# Designing a minibinder against ribosomal RNA large subunit methyltransferase H

The target is ribosomal RNA large subunit methyltransferase H from Verrucomicrobiota.

Target sequence: MRWRIVAVGKPRLSYARDGIDEYLARLRNFGTIEVETVKASTQDKEGKALLEKSEGCFRLVMDERGKMFTSRAFSTELEKIELHPKKPCALIVGGADGLIPAVREKADLIWSLTTGTLQHELALVVALEQIYRACTIKAGLPYHRD

Starting binder sequence: GNALAAFEDMSLDELYKLLALLAKNNPESLKVFAKIFERNKDKGEEKELKKFFKEFLEFFFAHGRLREEDLEALLKQ

In silico complex, binder last:
Amino acid sequence: MRWRIVAVGKPRLSYARDGIDEYLARLRNFGTIEVETVKASTQDKEGKALLEKSEGCFRLVMDERGKMFTSRAFSTELEKIELHPKKPCALIVGGADGLIPAVREKADLIWSLTTGTLQHELALVVALEQIYRACTIKAGLPYHRD
Amino acid sequence: GNALAAFEDMSLDELYKLLALLAKNNPESLKVFAKIFERNKDKGEEKELKKFFKEFLEFFFAHGRLREEDLEALLKQ
């Protein structure tokens, strides 16, 4: 699968940068993954840039209003997305103030990690871990334990 | 649960020791996060790092990857 991470801002906290880099390195064993950074600004400017940088992609949007998955259900969902030939999957992560409605309206899938709130920098680390976990389930690797 | 509330009173060193013990007996992802914690515990981000690990552990409890019984057993050691 080809991934594009489209995220507002660069992580400011050292542990978030470390976690993102760790899981990006792991994910590169399963395919290509590119990072497109959107400058932090107003929600409207951020939203427009997120849509511009994800043009032509399957848009997987991180939002608390989205669908939650078990790890195996998410692996199955990613397999369905992989059936869309030649389209990268864009993981879209908003800034601290969230997303404008236009981004959610243009999403192909809206994904929620939990019923509670996570800091946006932690949310990206956890999202990348969950994507990695789904890849290991598909590959039959001994990372996920039911 | 009540075991997660104990994180509010723990120092960074105590949280690291707890995470290292959990990683010894738990899924590979917990070992990865323990390494992230160790590399970052002394960088002057104590409040943010505590919040990060609390939210991380709560996420893992919610998804059945960390049981409160395991945490309680480790806290008694």

All structures and binding effects described here are predicted by computation, not measured in a laboratory.

## Step 1: p.Lys43Leu/p.Phe59Trp

With p.Lys43Leu/p.Phe59Trp, predicted affinity falls relative to the starting design. Binder Lys43, in a loop, only grazes target Ser14, whereas binder Phe59 on helix 4 rests against target Leu113, Val126 and Gln130. Tryptophan may be too bulky there, but the variant has no reliable pose in which to check.

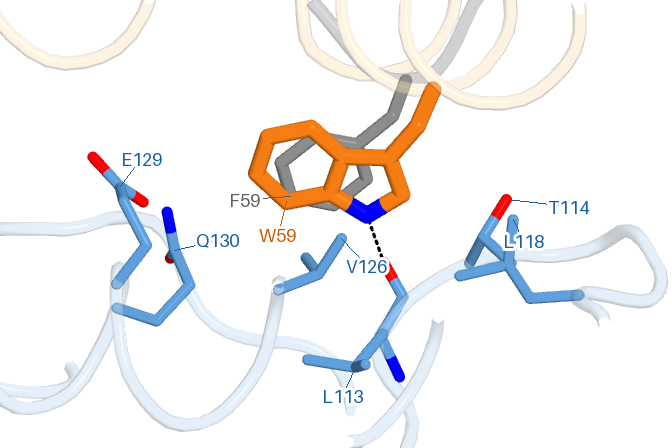
Binder p.Phe59Trp near target Leu113, Val126 and Gln130, with the old side chain gray, the new one orange and target residues blue. Throughout, dashed lines are the polar contacts of just the one model drawn; a bond that most other predictions lack is treated as absent in the text.

## Step 2: p.Glu45Asp/p.Phe52Leu

The p.Glu45Asp/p.Phe52Leu variant ranks lower than the start. The binder's loop residue Glu45 touches target Leu13 and hydrogen-bonds to Ser14, while binder Phe52 on helix 4 lies against target Tyr15 and Leu122. Both replacements are smaller and may fall short of these partners, though their placement is uncertain.

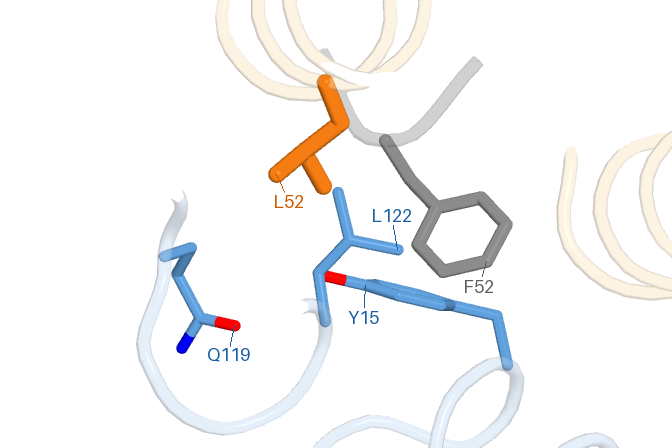
Binder p.Phe52Leu beside target Tyr15, Gln119 and Leu122.

## Step 3: p.Ile36Lys/p.Phe52Met

After p.Ile36Lys/p.Phe52Met, the modelled interaction gets weaker. Binder Ile36 on helix 3 covers target Tyr15, Asp18 and Gly19. Lysine could bury a charge there, and methionine removes the binder's aromatic ring at 52. Without a dependable pose, both explanations remain conjecture.

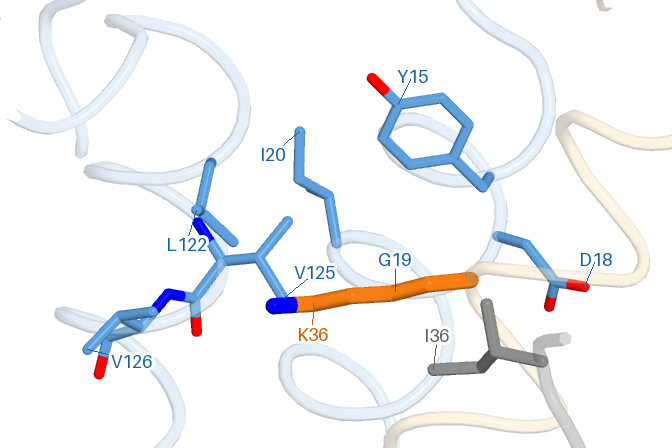
Binder p.Ile36Lys, overlaid on the earlier pose, near target Tyr15, Asp18 and Gly19.

## Step 4: p.Glu55Pro/p.Phe60Trp

For p.Glu55Pro/p.Phe60Trp, predicted affinity decreases, so the start remains the running best. Binder Glu55 hydrogen-bonds to the target's Gln119 backbone and touches its Leu122; binder Phe60 hardly reaches target Glu129 and Arg133. Both positions lie in helix 4, which proline, lacking a backbone amide hydrogen, may disrupt. The variant cannot be placed with confidence.

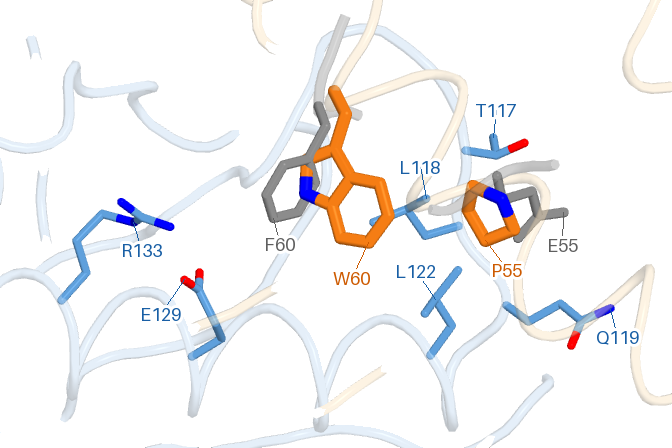
Binder p.Glu55Pro/p.Phe60Trp, overlaid on the earlier pose, with target Gln119, Leu122, Glu129 and Arg133.

## Step 5: p.Arg65Gln/p.Leu75Ile

With p.Arg65Gln/p.Leu75Ile, predicted affinity rises sharply, and this becomes the running best. The binder's loop residue Arg65 hydrogen-bonds to target Ser71 but holds a positive charge close to target Arg133. Neutral glutamine instead hydrogen-bonds to that arginine and to the backbone of target Arg145.

Trading repulsion for hydrogen bonds is the likely benefit, since neither residue at binder position 75, on helix 5, keeps contact with the target. The two substitutions are not tested apart, however.

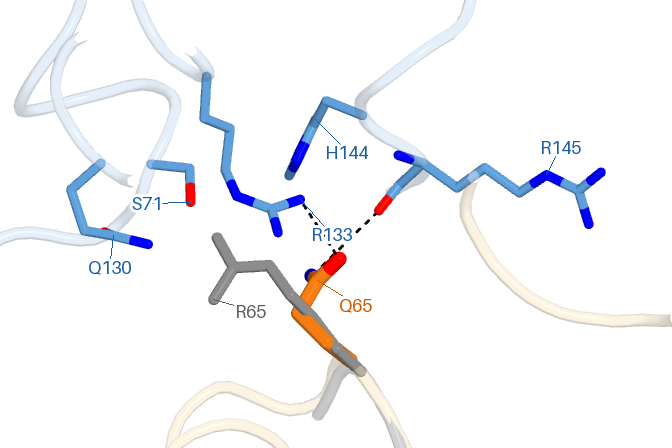
Binder p.Arg65Gln among target Ser71, Arg133 and Arg145.

## Step 6: p.Val32Ile/p.Glu55Met/p.Phe56Ile/p.Ala62Glu

On adding p.Val32Ile/p.Glu55Met/p.Phe56Ile/p.Ala62Glu, the modelled interaction gets stronger, and all four are carried forward. On binder helix 3, Ile32 keeps valine's contacts with target Glu22 and Tyr23 and, one carbon larger, also reaches Arg26.

On helix 4, binder Glu62 hydrogen-bonds to target Thr114 and Thr115, including the latter's backbone, where alanine has no lasting contact. Threonine hydroxyls and backbone amides are good donors for a carboxylate. Binder Ile56 settles against target Leu122, which phenylalanine only brushes. Binder Met55 gives up the bond to target Gln119 and lies against Leu118 and Leu122. Their individual contributions cannot be separated.

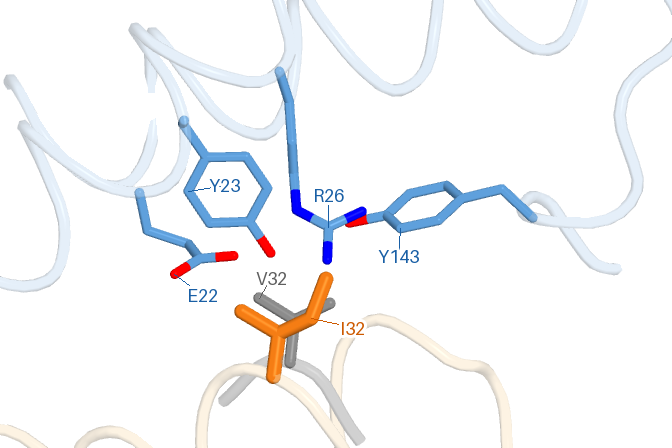
Binder p.Val32Ile beside target Glu22, Tyr23 and Arg26.

## Step 7: p.Glu28Pro/p.Met55Gln

The p.Glu28Pro/p.Met55Gln variant ranks far higher and becomes the running best. Binder Gln55 keeps methionine's contact with target Leu118, loses Leu122, and hydrogen-bonds to the backbone of target Thr117 and Gln119. An amide can both donate and accept hydrogen bonds, which plausibly suits this target loop.

Binder Pro28 sits against target Tyr143, as glutamate does. Proline is well tolerated at the start of a helix and may steady helix 3, so either substitution could contribute.

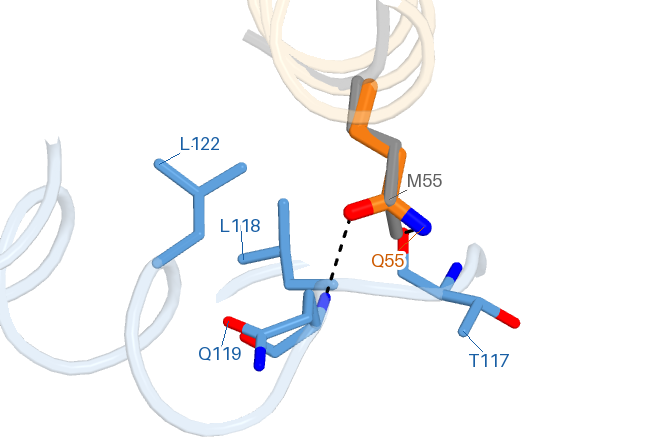
Binder p.Met55Gln alongside target Thr117, Leu118, Gln119 and Leu122.

## Step 8: p.Phe33Asp/p.Gln55His

With p.Phe33Asp/p.Gln55His, predicted affinity falls steeply. Binder Phe33 on helix 3 contacts target Tyr23, Val125 and Glu129, so aspartate would bring a negative charge to a largely nonpolar patch beside another acid. Histidine may also miss the backbone bonds made by binder Gln55. No trustworthy pose emerges to confirm either idea.

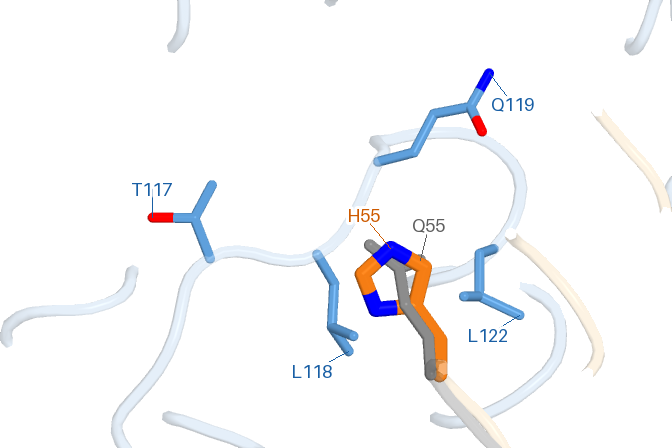
Binder p.Gln55His near target Thr117, Leu118 and Gln119.

## Step 9: p.Phe33Ile/p.Arg39His/p.Glu62Gln/p.Gln65Asp

The combination p.Phe33Ile/p.Arg39His/p.Glu62Gln/p.Gln65Asp ranks far lower. It removes the binder's Phe33 ring, alters its hydrogen-bonding groups at 62 and 65, and replaces its Arg39, which forms salt bridges from helix 3 to target Asp18 and Glu22. Histidine, shorter and mostly neutral, is unlikely to sustain those bridges. The new contacts are unresolved, and no single substitution can be blamed.

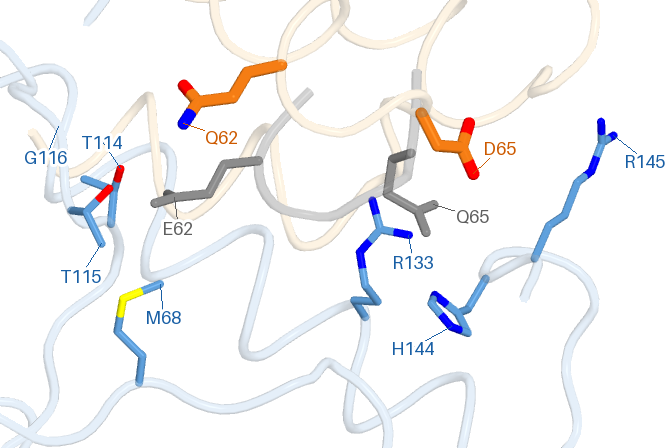
Binder p.Glu62Gln/p.Gln65Asp, overlaid on the earlier pose, with target Thr114, Thr115, Arg133 and Arg145.

## Step 10: p.Lys43Thr/p.Glu48Lys/p.Phe60Trp/p.Glu62Leu

After p.Lys43Thr/p.Glu48Lys/p.Phe60Trp/p.Glu62Leu, the modelled interaction gets much weaker. Binder Leu62 still touches target Thr114 but cannot make glutamate's hydrogen bonds. Binder Thr43 and Lys48 only skim target Ser14 and Leu13, respectively, where their predecessors sit snugly, and binder Trp60 stays peripheral despite its size. The salt bridge from binder Arg39 to target Glu22 also disappears, so several losses probably add up.

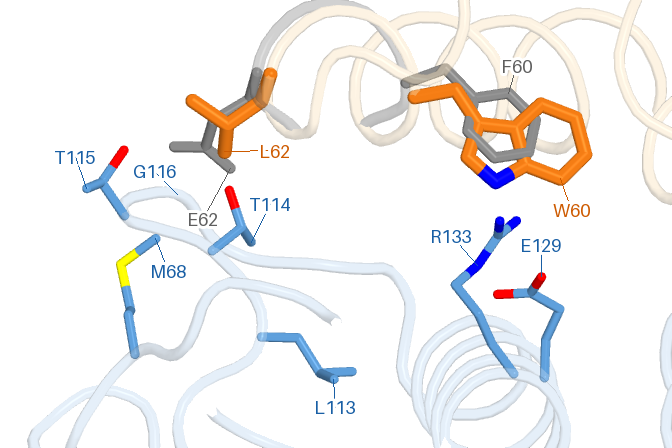
Binder p.Phe60Trp/p.Glu62Leu near target Thr114, Thr115, Glu129 and Arg133.

## Step 11: p.Pro27Asp/p.Leu49Ile

For p.Pro27Asp/p.Leu49Ile, predicted affinity decreases greatly. The binder's loop residue Pro27 scarcely meets target Arg145. Aspartate gains a salt bridge to target Arg133 but also approaches the negatively charged Glu129. Binder Ile49 on helix 4 keeps leucine's contact with target Tyr15, while binder Ser29 loses target Tyr143 and binder Glu45 loses target Leu13 and the Ser14 backbone bond. Repulsion and these lost contacts may outweigh the new bridge.

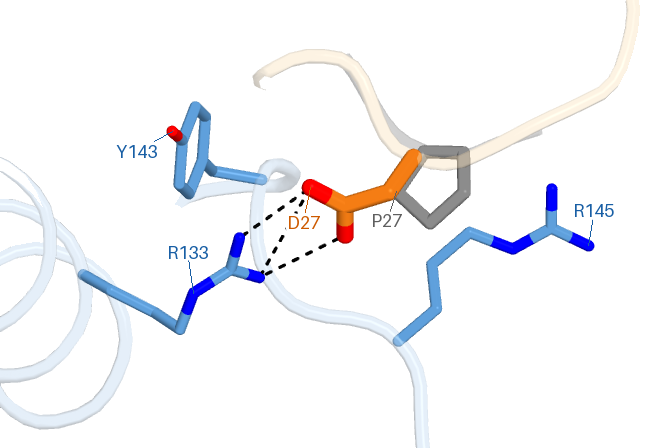
Binder p.Pro27Asp with target Arg133, Tyr143 and Arg145.

## Step 12: p.Ser29Ala/p.Glu45Gln

The p.Ser29Ala/p.Glu45Gln variant ranks lower. On helix 3, binder Ala29 still touches target Tyr143 but, lacking serine's hydroxyl, loses the hydrogen bond to target Arg133. Binder Gln45 leaves target Leu13 and Ser14 for Tyr15, giving up a bond to the Ser14 backbone. Either missing bond could explain the result.

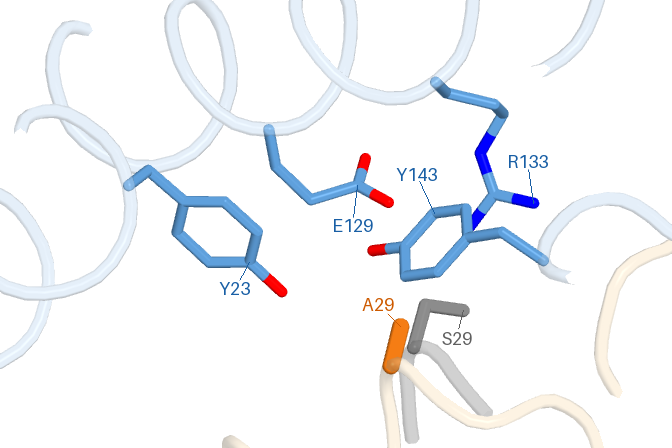
Binder p.Ser29Ala near target Arg133 and Tyr143.

## Step 13: p.Ser29Ala/p.Glu45Gln/p.Phe52Ala/p.Phe60Lys

With p.Ser29Ala/p.Glu45Gln/p.Phe52Ala/p.Phe60Lys, predicted affinity falls far below that of the running best. Binder Lys60 puts a positive charge near target Arg133, and binder Gln65 loses its bonds to target Arg133 and Arg145. Binder Ala52 still meets target Tyr15 and Leu122, but with a much smaller side chain. Binder Ala29 makes only glancing contacts, while its Gln45 here touches target Leu13 and hydrogen-bonds to Ser14.

Comparison with step 12 suggests that the substitutions at 52 and 60 together add a cost, perhaps through reduced burial and charge repulsion.

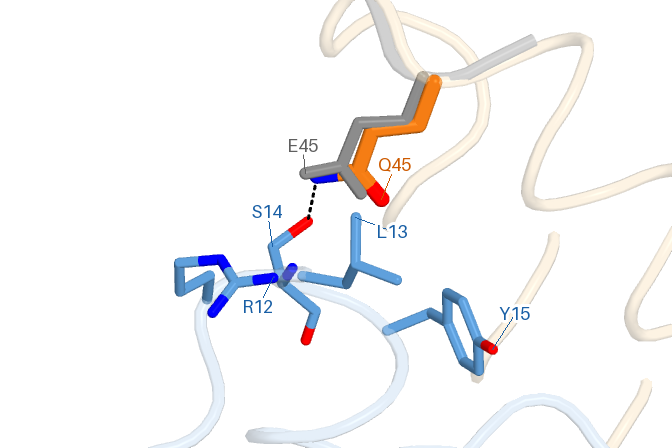
Binder p.Glu45Gln beside target Leu13, Ser14 and Tyr15.

## Step 14: p.Phe33Ile/p.Glu45Lys

Following p.Phe33Ile/p.Glu45Lys, the modelled interaction gets far weaker. Binder Ile33 retains only a faint contact with target Tyr23, suggesting that hydrophobicity alone cannot replace the ring's reach. Binder Lys45, reversed in charge, has no lasting hold on the target. The binder shifts, and its Lys43, Glu48 and Lys51 lose contacts too.

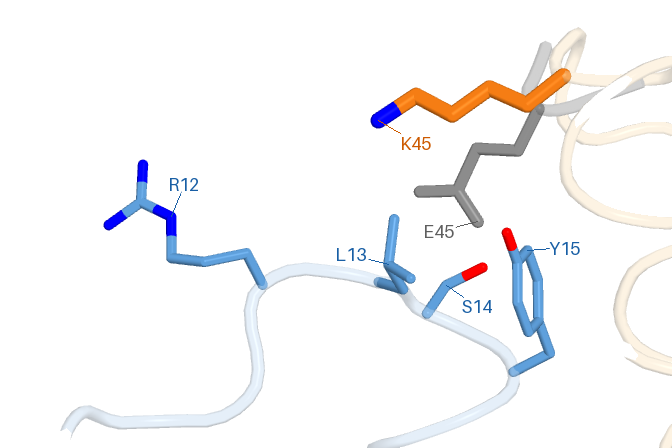
Binder p.Glu45Lys near target Arg12, Leu13, Ser14 and Tyr15.

## Step 15: p.Pro27Asp/p.Glu45Gln

The pair p.Pro27Asp/p.Glu45Gln ranks much lower. Binder Asp27 again bridges to target Arg133 while sitting near Glu129, and binder Ser29 again loses target Tyr143. Binder Gln45 exchanges target Leu13 and Ser14 for Tyr15. The resemblance to step 11 casts suspicion on aspartate at 27, although it is never tested alone.

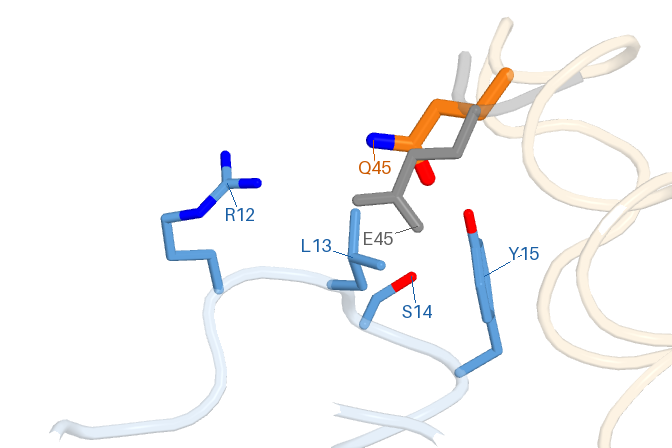
Binder p.Glu45Gln with target Arg12 through Tyr15.

## Step 16: p.Glu45Gln/p.Glu48Asp

With p.Glu45Gln/p.Glu48Asp, predicted affinity decreases. Binder Gln45 merely brushes target Ser14 and Tyr15. On helix 4, the shorter binder Asp48 loses target Leu13, although its backbone hydrogen-bonds to target Tyr15. A looser grip on this stretch, plus the lost bridge from binder Arg39 to target Glu22, may account for the drop.

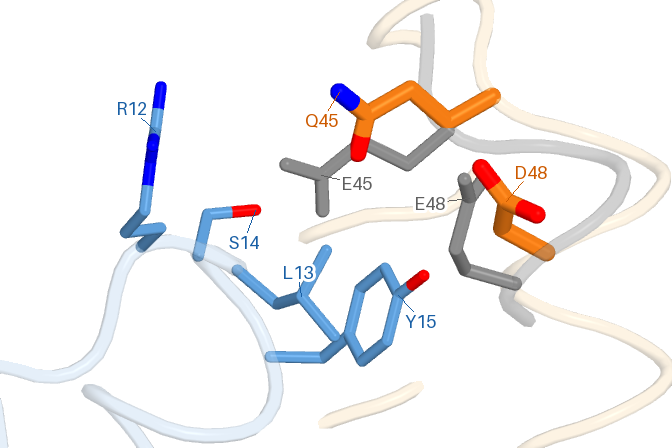
Binder p.Glu45Gln/p.Glu48Asp beside target Leu13, Ser14 and Tyr15.

## The final design

The overall best is the design from step 7, which ranks far higher than the start and has a confidently predicted interface. It carries p.Glu28Pro/p.Val32Ile/p.Glu55Gln/p.Phe56Ile/p.Ala62Glu/p.Arg65Gln/p.Leu75Ile.

Final binder sequence: GNALAAFEDMSLDELYKLLALLAKNNPPSLKIFAKIFERNKDKGEEKELKKFFKQILEFFFEHGQLREEDLEALIKQ

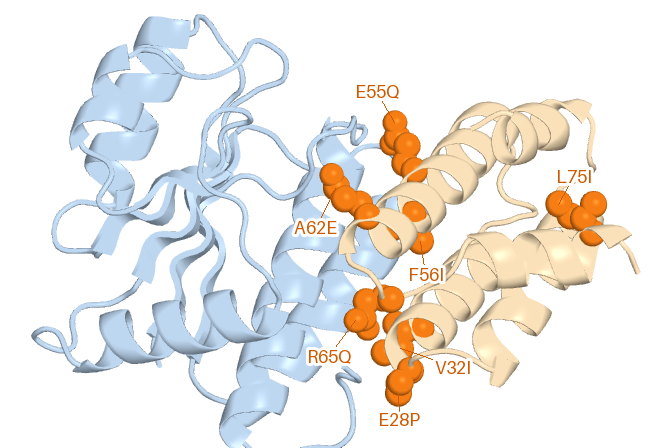
The whole final complex, with the target pale blue, the binder pale orange and side chains that differ from the start as orange spheres.

## What this target wants from a binder

Because substitutions always come in groups, the preferences at single positions are inferences. The predictions favor a nonpolar core on binder helices 3 and 4: phenylalanines at 33, 52 and 59, with aliphatic side chains at 32, 36, 49 and 56. Together these cover target Tyr15, Tyr23, Leu113, Leu122, Val125 and Val126, while binder Pro28 meets target Tyr143.

Around that core, they favor well-matched polar groups. Binder Gln55 and Glu62 hydrogen-bond to the target loop from Thr114 to Gln119, and the neutral binder Ser29 and Gln65 engage target Arg133. Binder Arg39 pairs with target Asp18 and Glu22, and binder Asn40 and Glu45 hold target Ser14.

The predictions disfavor variants that shrink the binder's core rings, put charge at 33 or 36, place proline in the middle of helix 4, or replace Glu45 or Glu62. Near target Arg133, they favor neutral hydrogen-bonding groups over positive charge at binder positions 60 and 65, and even a salt bridge from position 27 appears not to pay when it brings an acid close to target Glu129.